How can a nanobody cover a greasy patch of protein while accommodating the charged and polar groups around it? That was the problem posed by this site on a bacterial addiction module toxin, where helices and strands presented aromatic and aliphatic side chains among lysines and other polar residues.

Target sequence: MLTIKYTKQFKKSLKKMTRQGKDLNKLFEIVSLLKSKHAIPKKNRDHALQGRYRGTIGVRELHIEPDWLLVYQIIDDELVLILVDTGSHSDLF

Starting nanobody (VHH): QLQLVESGGGLVQAGGSMRLSCAASRNVDDLLMGWHRQAPGKQRELVAKIFLVGASYADSVKGRFTISRDNTKNTVYLQMNSLKVEDTAVYYCAAEVGAGEVGYWGQGTQVTVSS

The predicted pose of the binder on its target:
Amino acid sequence: MLTIKYTKQFKKSLKKMTRQGKDLNKLFEIVSLLKSKHAIPKKNRDHALQGRYRGTIGVRELHIEPDWLLVYQIIDDELVLILVDTGSHSDLF
Amino acid sequence: QLQLVESGGGLVQAGGSMRLSCAASRNVDDLLMGWHRQAPGKQRELVAKIFLVGASYADSVKGRFTISRDNTKNTVYLQMNSLKVEDTAVYYCAAEVGAGEVGYWGQGTQVTVSS
Repeated sequence: MLTIKYTKQFKKSLKKMTRQGKDLNKLFEIVSLLKSKHAIPKKNRDHALQGRYRGTIGVRELHIEPDWLLVYQIIDDELVLILVDTGSHSDLF
Repeated sequence: QLQLVESGGGLVQAGGSMRLSCAASRNVDDLLMGWHRQAPGKQRELVAKIFLVGASYADSVKGRFTISRDNTKNTVYLQMNSLKVEDTAVYYCAAEVGAGEVGYWGQGTQVTVSS
């Protein structure tokens, strides 16, 4: 099981998704799979981002919905899952 | 192994307010925590869930109930305002262990709303 950490930006973005009426259960399910290091379903299109994301290398993204993304990072040697940000493509990129 | 203990229930007049507490026996910061309720003769239903600062609510309680947590006390709260008679139920604290599965339940606390 990975230890979950999150950025200040993720916290703000999660509040925004809540105000927009997003089904947070979809996010909760994906985070649970990541935390337990289970395989992510192919429909979520989990993949590594090329280069840096906001100055950080080794960041991944997946699709909770077609235009609702989760950006995250796993630090394997520390057993940490970092929730970096969430939102639409235009919010994150 | 996790134990959940609810408190704060009781009798309240319609229109009133009440706060329920769920004390966890260990840190639950990375778990999805929730409140469920069961009225007499009815199925247990989800009321609210919280993960970090994100919360979701059943339609019947939106705008009236607020779920929150205090990580320093391993405690989750349900603030219930503008209570109605139909809110009368046994309220249960729950911790999900993964993918929508509740792994731990509290014993329940009775909330009775009188007109």

All structures were generated by modelling, and all effects on binding were predicted from them rather than measured. Each round made one or more swaps in the incumbent, the best design so far. Residues are numbered sequentially along each chain, not by an antibody scheme.

## Round 1: positions 51 and 53

Tryptophan in place of both Phe51 and Val53, in the binder's CDR2, was expected to hurt. Neither the starting design nor the variant could be placed reliably on the target, so contacts could not explain why the larger rings fared worse.

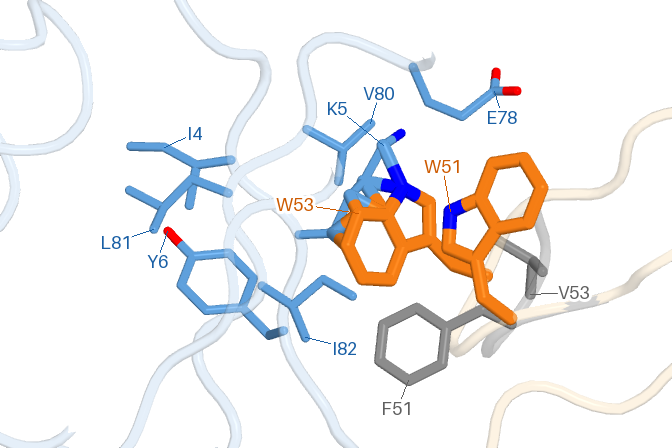
Tryptophans at binder positions 51 and 53 near target Ile4, Tyr6 and Leu81, with the old binder laid onto the new pose (old side chains gray, new ones orange, target residues blue). Only one of the repeated predictions is pictured each time, with dashes for its possible hydrogen bonds; the discussion ignores those that don't recur across predictions.

## Round 2: position 30

With valine in place of Asp30 in CDR1, the nanobody was predicted to bind worse. The swap traded a negative charge for a small, branched hydrocarbon, but the pose remained uncertain and offered no structural explanation.

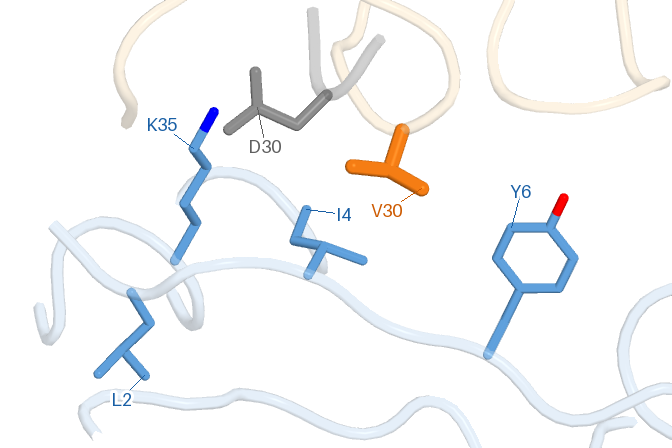
Valine in place of binder Asp30, with target Leu2, Ile4, Tyr6 and Lys35.

## Round 3: positions 53 and 54

Isoleucine in place of Val53, together with glutamate in place of Gly54, was expected to hurt. CDR2 gained bulk and charge and lost a flexible glycine, again with no dependable pose to interpret. The starting design remained the incumbent.

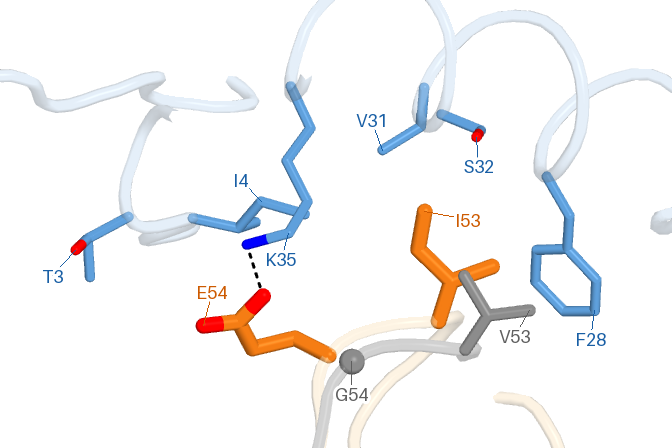
Binder Ile53 and Glu54 near target Ile4, Phe28 and Val31, with the old binder laid onto the new pose.

## Round 4: positions 30 and 97

With threonine in place of Asp30 and isoleucine in place of Val97, the modelled interface improved, and this design became the incumbent. A credible pose emerged, with binder Thr30 resting against target Ile4 and Tyr6, while Ile97 in CDR3 only grazed target Met1 and Lys35. Uncharged but still polar, threonine may have suited that strand better than aspartate, although neither swap was tested alone.

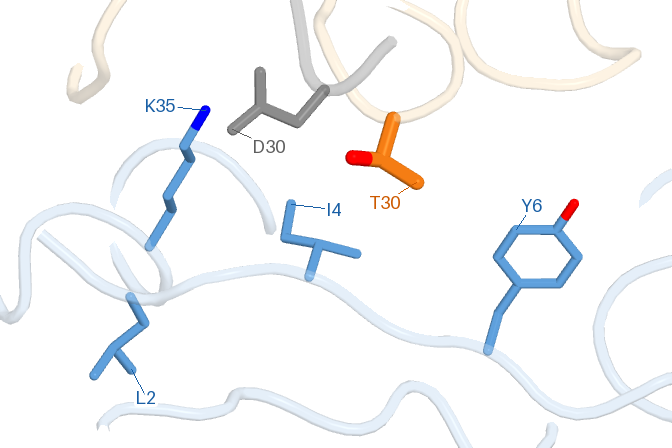
Threonine in place of binder Asp30, with target Leu2, Ile4, Tyr6 and Lys35.

## Round 5: positions 51 and 53

Tyrosine in place of Phe51 and threonine in place of Val53 were expected to hurt greatly. In the incumbent, Phe51 lay against target Ile4, Phe28, Val31 and Leu83, and Val53 against target Lys11, Leu14 and Lys15. The variant had no reliable pose. Both swaps brought hydroxyls to largely hydrocarbon contacts, where shedding water may have gone uncompensated.

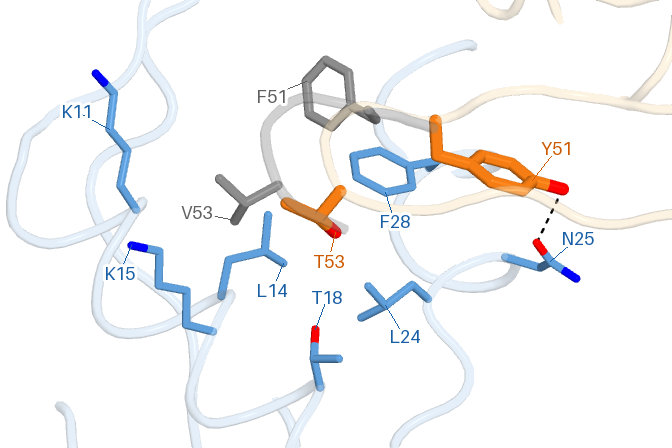
Tyrosine and threonine in place of binder Phe51 and Val53, with target Lys11, Leu14, Lys15 and Phe28.

## Round 6: positions 96 and 98

Given glutamine in place of Glu96 and leucine in place of Gly98, the binder was predicted to bind far better. Both CDR3 swaps were carried forward. The old residues had merely skimmed the target around Ser32, whereas Gln96 now met target Phe28 and Leu98 reached target Met1 and Ser32.

The pose also shifted. Binder Lys49 gained a hydrogen bond to target Asn25, binder Phe51 met target Leu27, and binder Ala99 met target Phe28. In exchange, binder Thr30, Lys49 and Phe51 lost their packing against target Tyr6, Phe28 and Ile4, respectively. The benefit plausibly came from a closer fit along the helix, but could not be assigned to either swap.

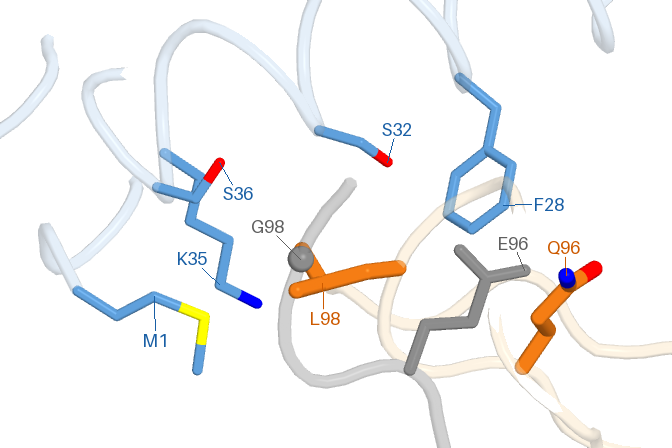
Glutamine and leucine in place of binder Glu96 and Gly98, with target Met1, Phe28 and Ser32.

## Round 7: position 30

With tyrosine in place of Thr30, the modelled interface deteriorated sharply. Threonine had sat against target Ile4, while the variant could not be positioned with confidence. A large, rigid ring may have been hard to accommodate beside the strand.

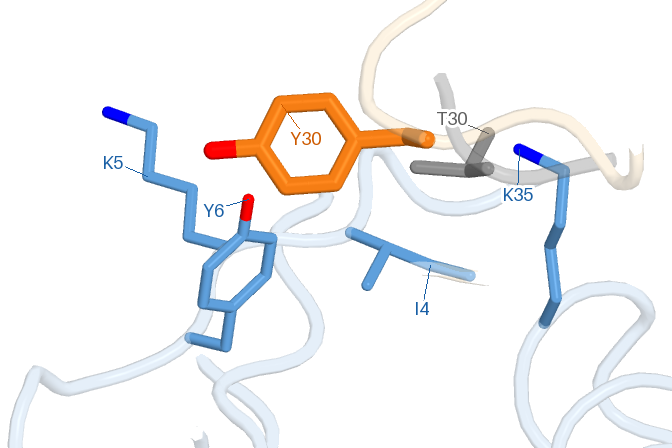
Tyrosine in place of binder Thr30, with target Ile4, Lys5, Tyr6 and Lys35.

## Round 8: positions 32 and 98

Glutamate in place of Leu32 and isoleucine in place of Leu98 were expected to hurt badly. Binder Glu32 kept leucine's contact with target Phe28, but brought a charge beside that nonpolar ring. Ile98 only brushed the same ring, giving up target Met1 and Ser32. As the pose shifted, binder Lys49 and Ala99 lost their hydrogen bonds to target Asn25 and Ser32, and binder Leu52 left target Tyr6. Either swap could have contributed.

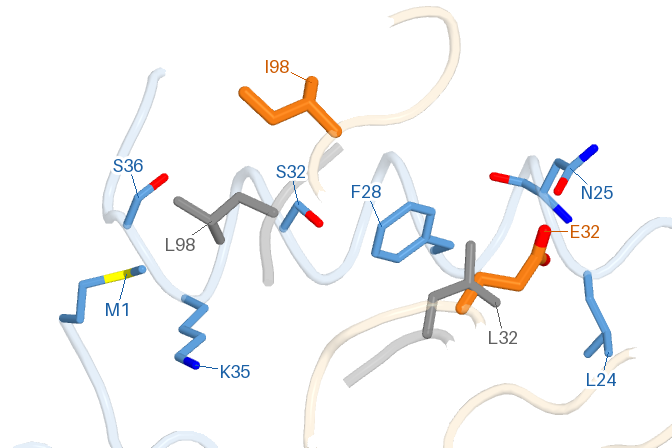
Glutamate and isoleucine in place of binder Leu32 and Leu98, with target Met1, Asn25, Phe28 and Ser32.

## Round 9: positions 54 and 97

A variant with isoleucine in place of Gly54 and glutamine in place of Ile97 was predicted to bind far worse. Gly54 had only skirted target Leu14, Thr18 and Leu24, and Ile97 had lightly touched target Phe28 and Lys35. Such marginal contacts did not explain why the pose became uncertain, though CDR2 may have needed glycine's backbone freedom.

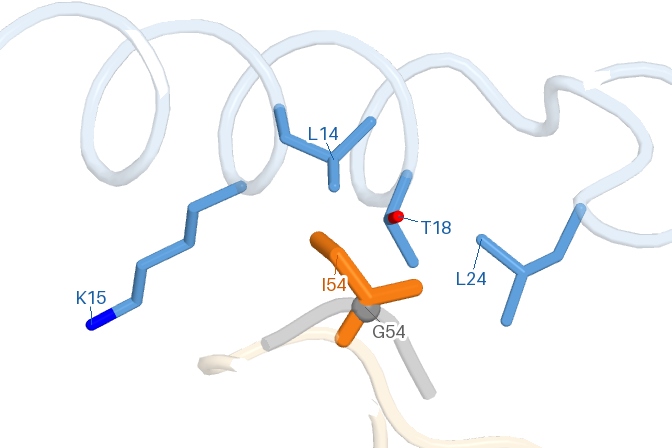
Isoleucine in place of binder Gly54, with target Leu14, Lys15, Thr18 and Leu24.

## Round 10: position 98

Valine in place of Leu98 was expected to hurt. Leucine had reached target Met1 and Ser32, but valine made only glancing contact with target Phe28. The backbone hydrogen bond from binder Ala99 to target Ser32 disappeared, and a new contact between binder Leu32 and target Asn25 did not compensate. Both side chains are hydrophobic, so reach and shape probably made the difference.

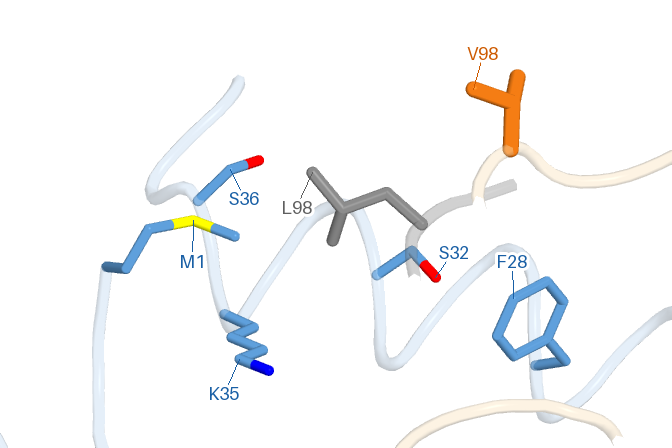
Valine in place of binder Leu98, with target Met1, Phe28 and Ser32.

## Round 11: positions 30 and 53

With glutamate in place of Thr30 and aspartate in place of Val53, the nanobody was predicted to bind much worse. It adopted a different pose, in which Glu30 formed a hydrogen bond to target Tyr6 and a salt bridge with target Lys11, while Asp53 paired with target Lys15. Previously, Thr30 had leaned on target Ile4, and Val53 on target Lys11, Leu14 and Lys15. Charges must give up water to pair, and these pairings apparently could not replace the earlier packing.

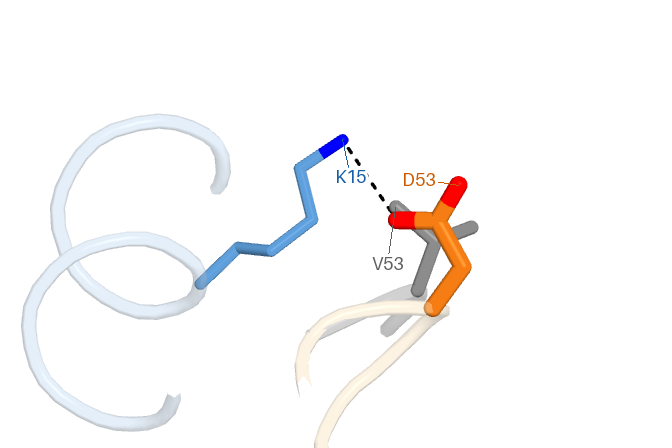
Aspartate in place of binder Val53 beside target Lys15, with the old binder laid onto the new pose.

## Round 12: positions 52 and 55

Isoleucine in place of Leu52 and lysine in place of Ala55 made the modelled interface deteriorate severely, leaving no trustworthy pose. Leu52 had nestled among target Tyr6, Phe10 and Leu14, while Ala55 had scarcely met target Thr18 and Leu24. Branching nearer the backbone may have spoiled the fit, or the added positive charge may have been unwelcome near the target's lysines.

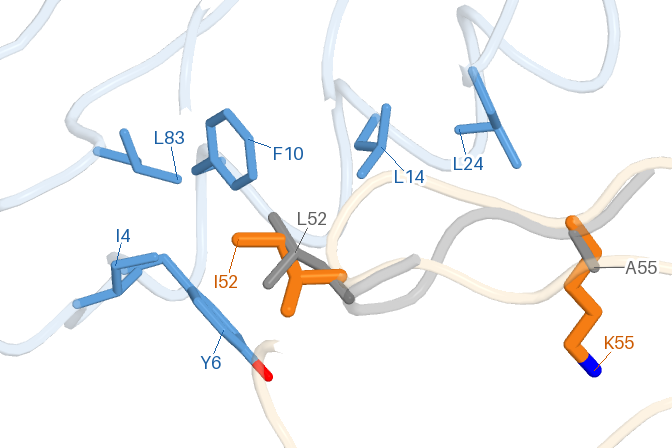
Binder Ile52 and Lys55 near target Tyr6, Phe10, Leu14 and Leu24, with the variant laid onto the earlier pose.

## Round 13: positions 32 and 98

Isoleucine in place of Leu32, combined with valine in place of Leu98, was expected to hurt greatly. The leucines had covered target Phe28, Met1 and Ser32, and without them the placement became uncertain. Valine alone had cost less in round 10, suggesting that position 32 was also sensitive to shape, at least in this combination.

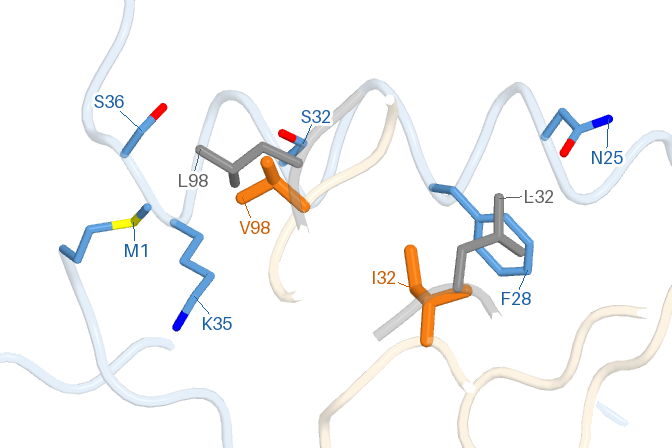
Isoleucine and valine in place of binder Leu32 and Leu98, with target Met1, Phe28 and Ser32.

## Round 14: positions 55 and 98

Carrying threonine in place of Ala55 and asparagine in place of Leu98, the binder was predicted to bind far worse. No dependable pose remained. Asparagine resembles leucine in outline, but its polar amide was probably a poorer partner for target Met1. Added bulk near target Thr18 and Leu24, which alanine had just brushed, could also have mattered.

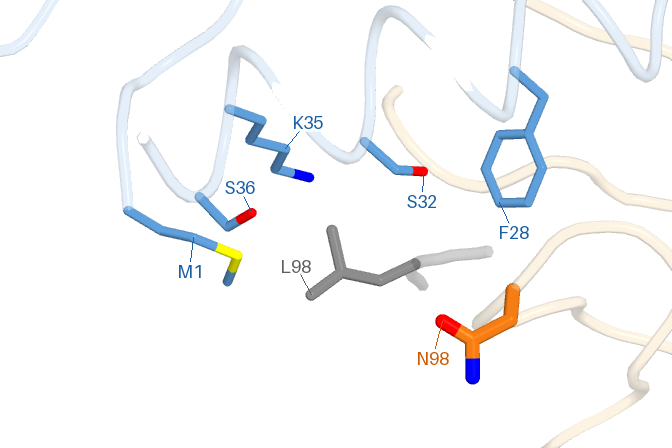
Asparagine in place of binder Leu98 near target Met1, Phe28 and Ser32, with the variant laid onto the earlier pose.

## Round 15: position 51

Tryptophan in place of Phe51, this time alone, was expected to hurt severely. Phenylalanine had fitted against target Leu27, Phe28 and Val31, whereas the variant had no convincing placement. The larger ring may have exceeded the available space, a reading compatible with rounds 1 and 5.

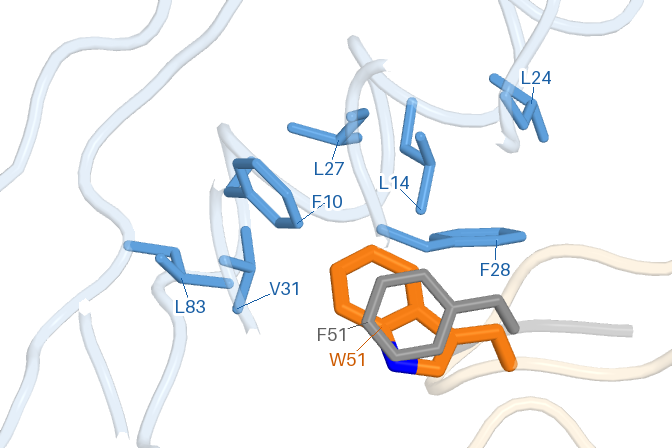
Tryptophan in place of binder Phe51, with target Leu27, Phe28, Val31 and Leu83.

## Round 16: position 30

Glutamine in place of Thr30 was expected to help, and the variant became the incumbent. Glutamine preserved the packing against target Ile4 and added a hydrogen bond to its backbone, while binder Leu52 also gained contact with that residue. A flexible, neutral amide probably reached a backbone group that the shorter threonine could not.

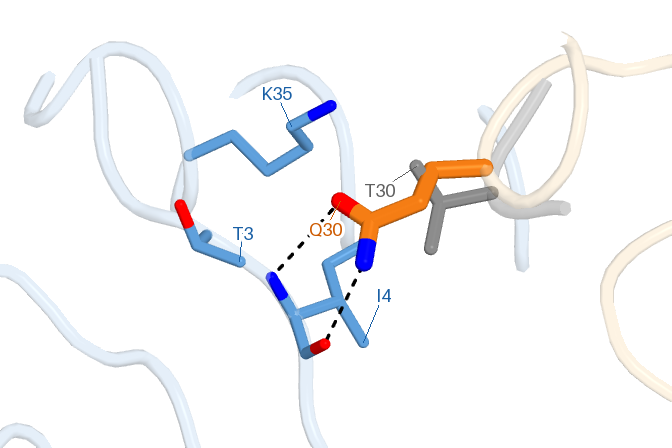
Glutamine in place of binder Thr30, with target Thr3, Ile4 and Lys35.

## Round 17: positions 52 and 56

With phenylalanine in place of Leu52 and proline in place of Ser56, the modelled interface deteriorated greatly. Phe52 kept leucine's contacts with target Ile4, Tyr6 and Phe10 and added target Leu14, Leu27, Phe28 and Leu83. Pro56 made no persistent contact, where serine had grazed target Leu24.

In the shifted pose, binder Gln30 gained packing with target Thr3 and a hydrogen bond to target Lys35. However, binder Phe51 traded target Leu27 and Val31 for Ile4, and binder Lys49 lost its hydrogen bond to target Asn25. The new ring may have displaced its neighbour, or proline may have distorted the loop.

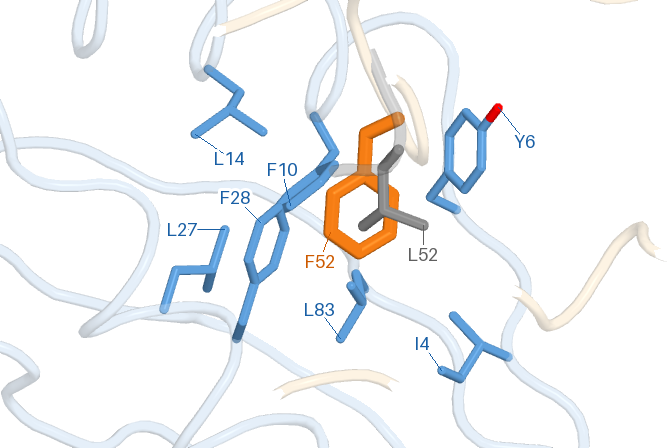
Phenylalanine in place of binder Leu52, with target Ile4, Tyr6, Phe10, Leu27 and Phe28.

## What the predictions favored

The best design came from round 16 and was predicted to bind far better than the start, with a confidently modelled interface. It carried Gln30, Gln96, Ile97 and Leu98.

Final sequence: QLQLVESGGGLVQAGGSMRLSCAASRNVDQLLMGWHRQAPGKQRELVAKIFLVGASYADSVKGRFTISRDNTKNTVYLQMNSLKVEDTAVYYCAAQILAGEVGYWGQGTQVTVSS

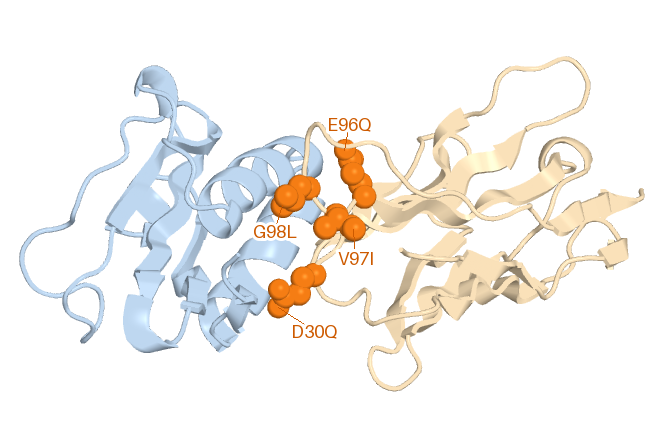
The whole final complex, with the target pale blue, the binder pale orange and side chains that differ from the start as orange spheres.

The predictions favored a closely fitted hydrophobic core in CDR2. Binder Phe51 lay against target Leu27, Phe28 and Val31, binder Leu52 against target Ile4, Tyr6 and Phe10, and binder Val53 against target Tyr6, Lys11, Leu14 and Lys15. The binder's Leu32, Gln96 and Ala99 gathered around target Phe28, while position 98 did best with leucine's reach toward target Met1 and Ser32.

Around that core, the favored design placed specific polar groups. A neutral amide at binder position 30 bonded to the backbone of target Ile4, and binder Ala99 made a backbone hydrogen bond to target Ser32. Binder Lys49 formed a salt bridge with target Asp23 and a hydrogen bond to target Asn25, although positions 49 and 99 were never varied.

The clearest things to avoid, from single swaps in the binder, were tyrosine at 30, tryptophan at 51 and valine at 98. Paired swaps argued more tentatively against polar or charged groups in the core, isoleucine for its leucines, and bulkier or stiffer residues at 54 to 56. Above all, the predictions favored preserving the core's fit over gaining extra contacts or salt bridges at its expense.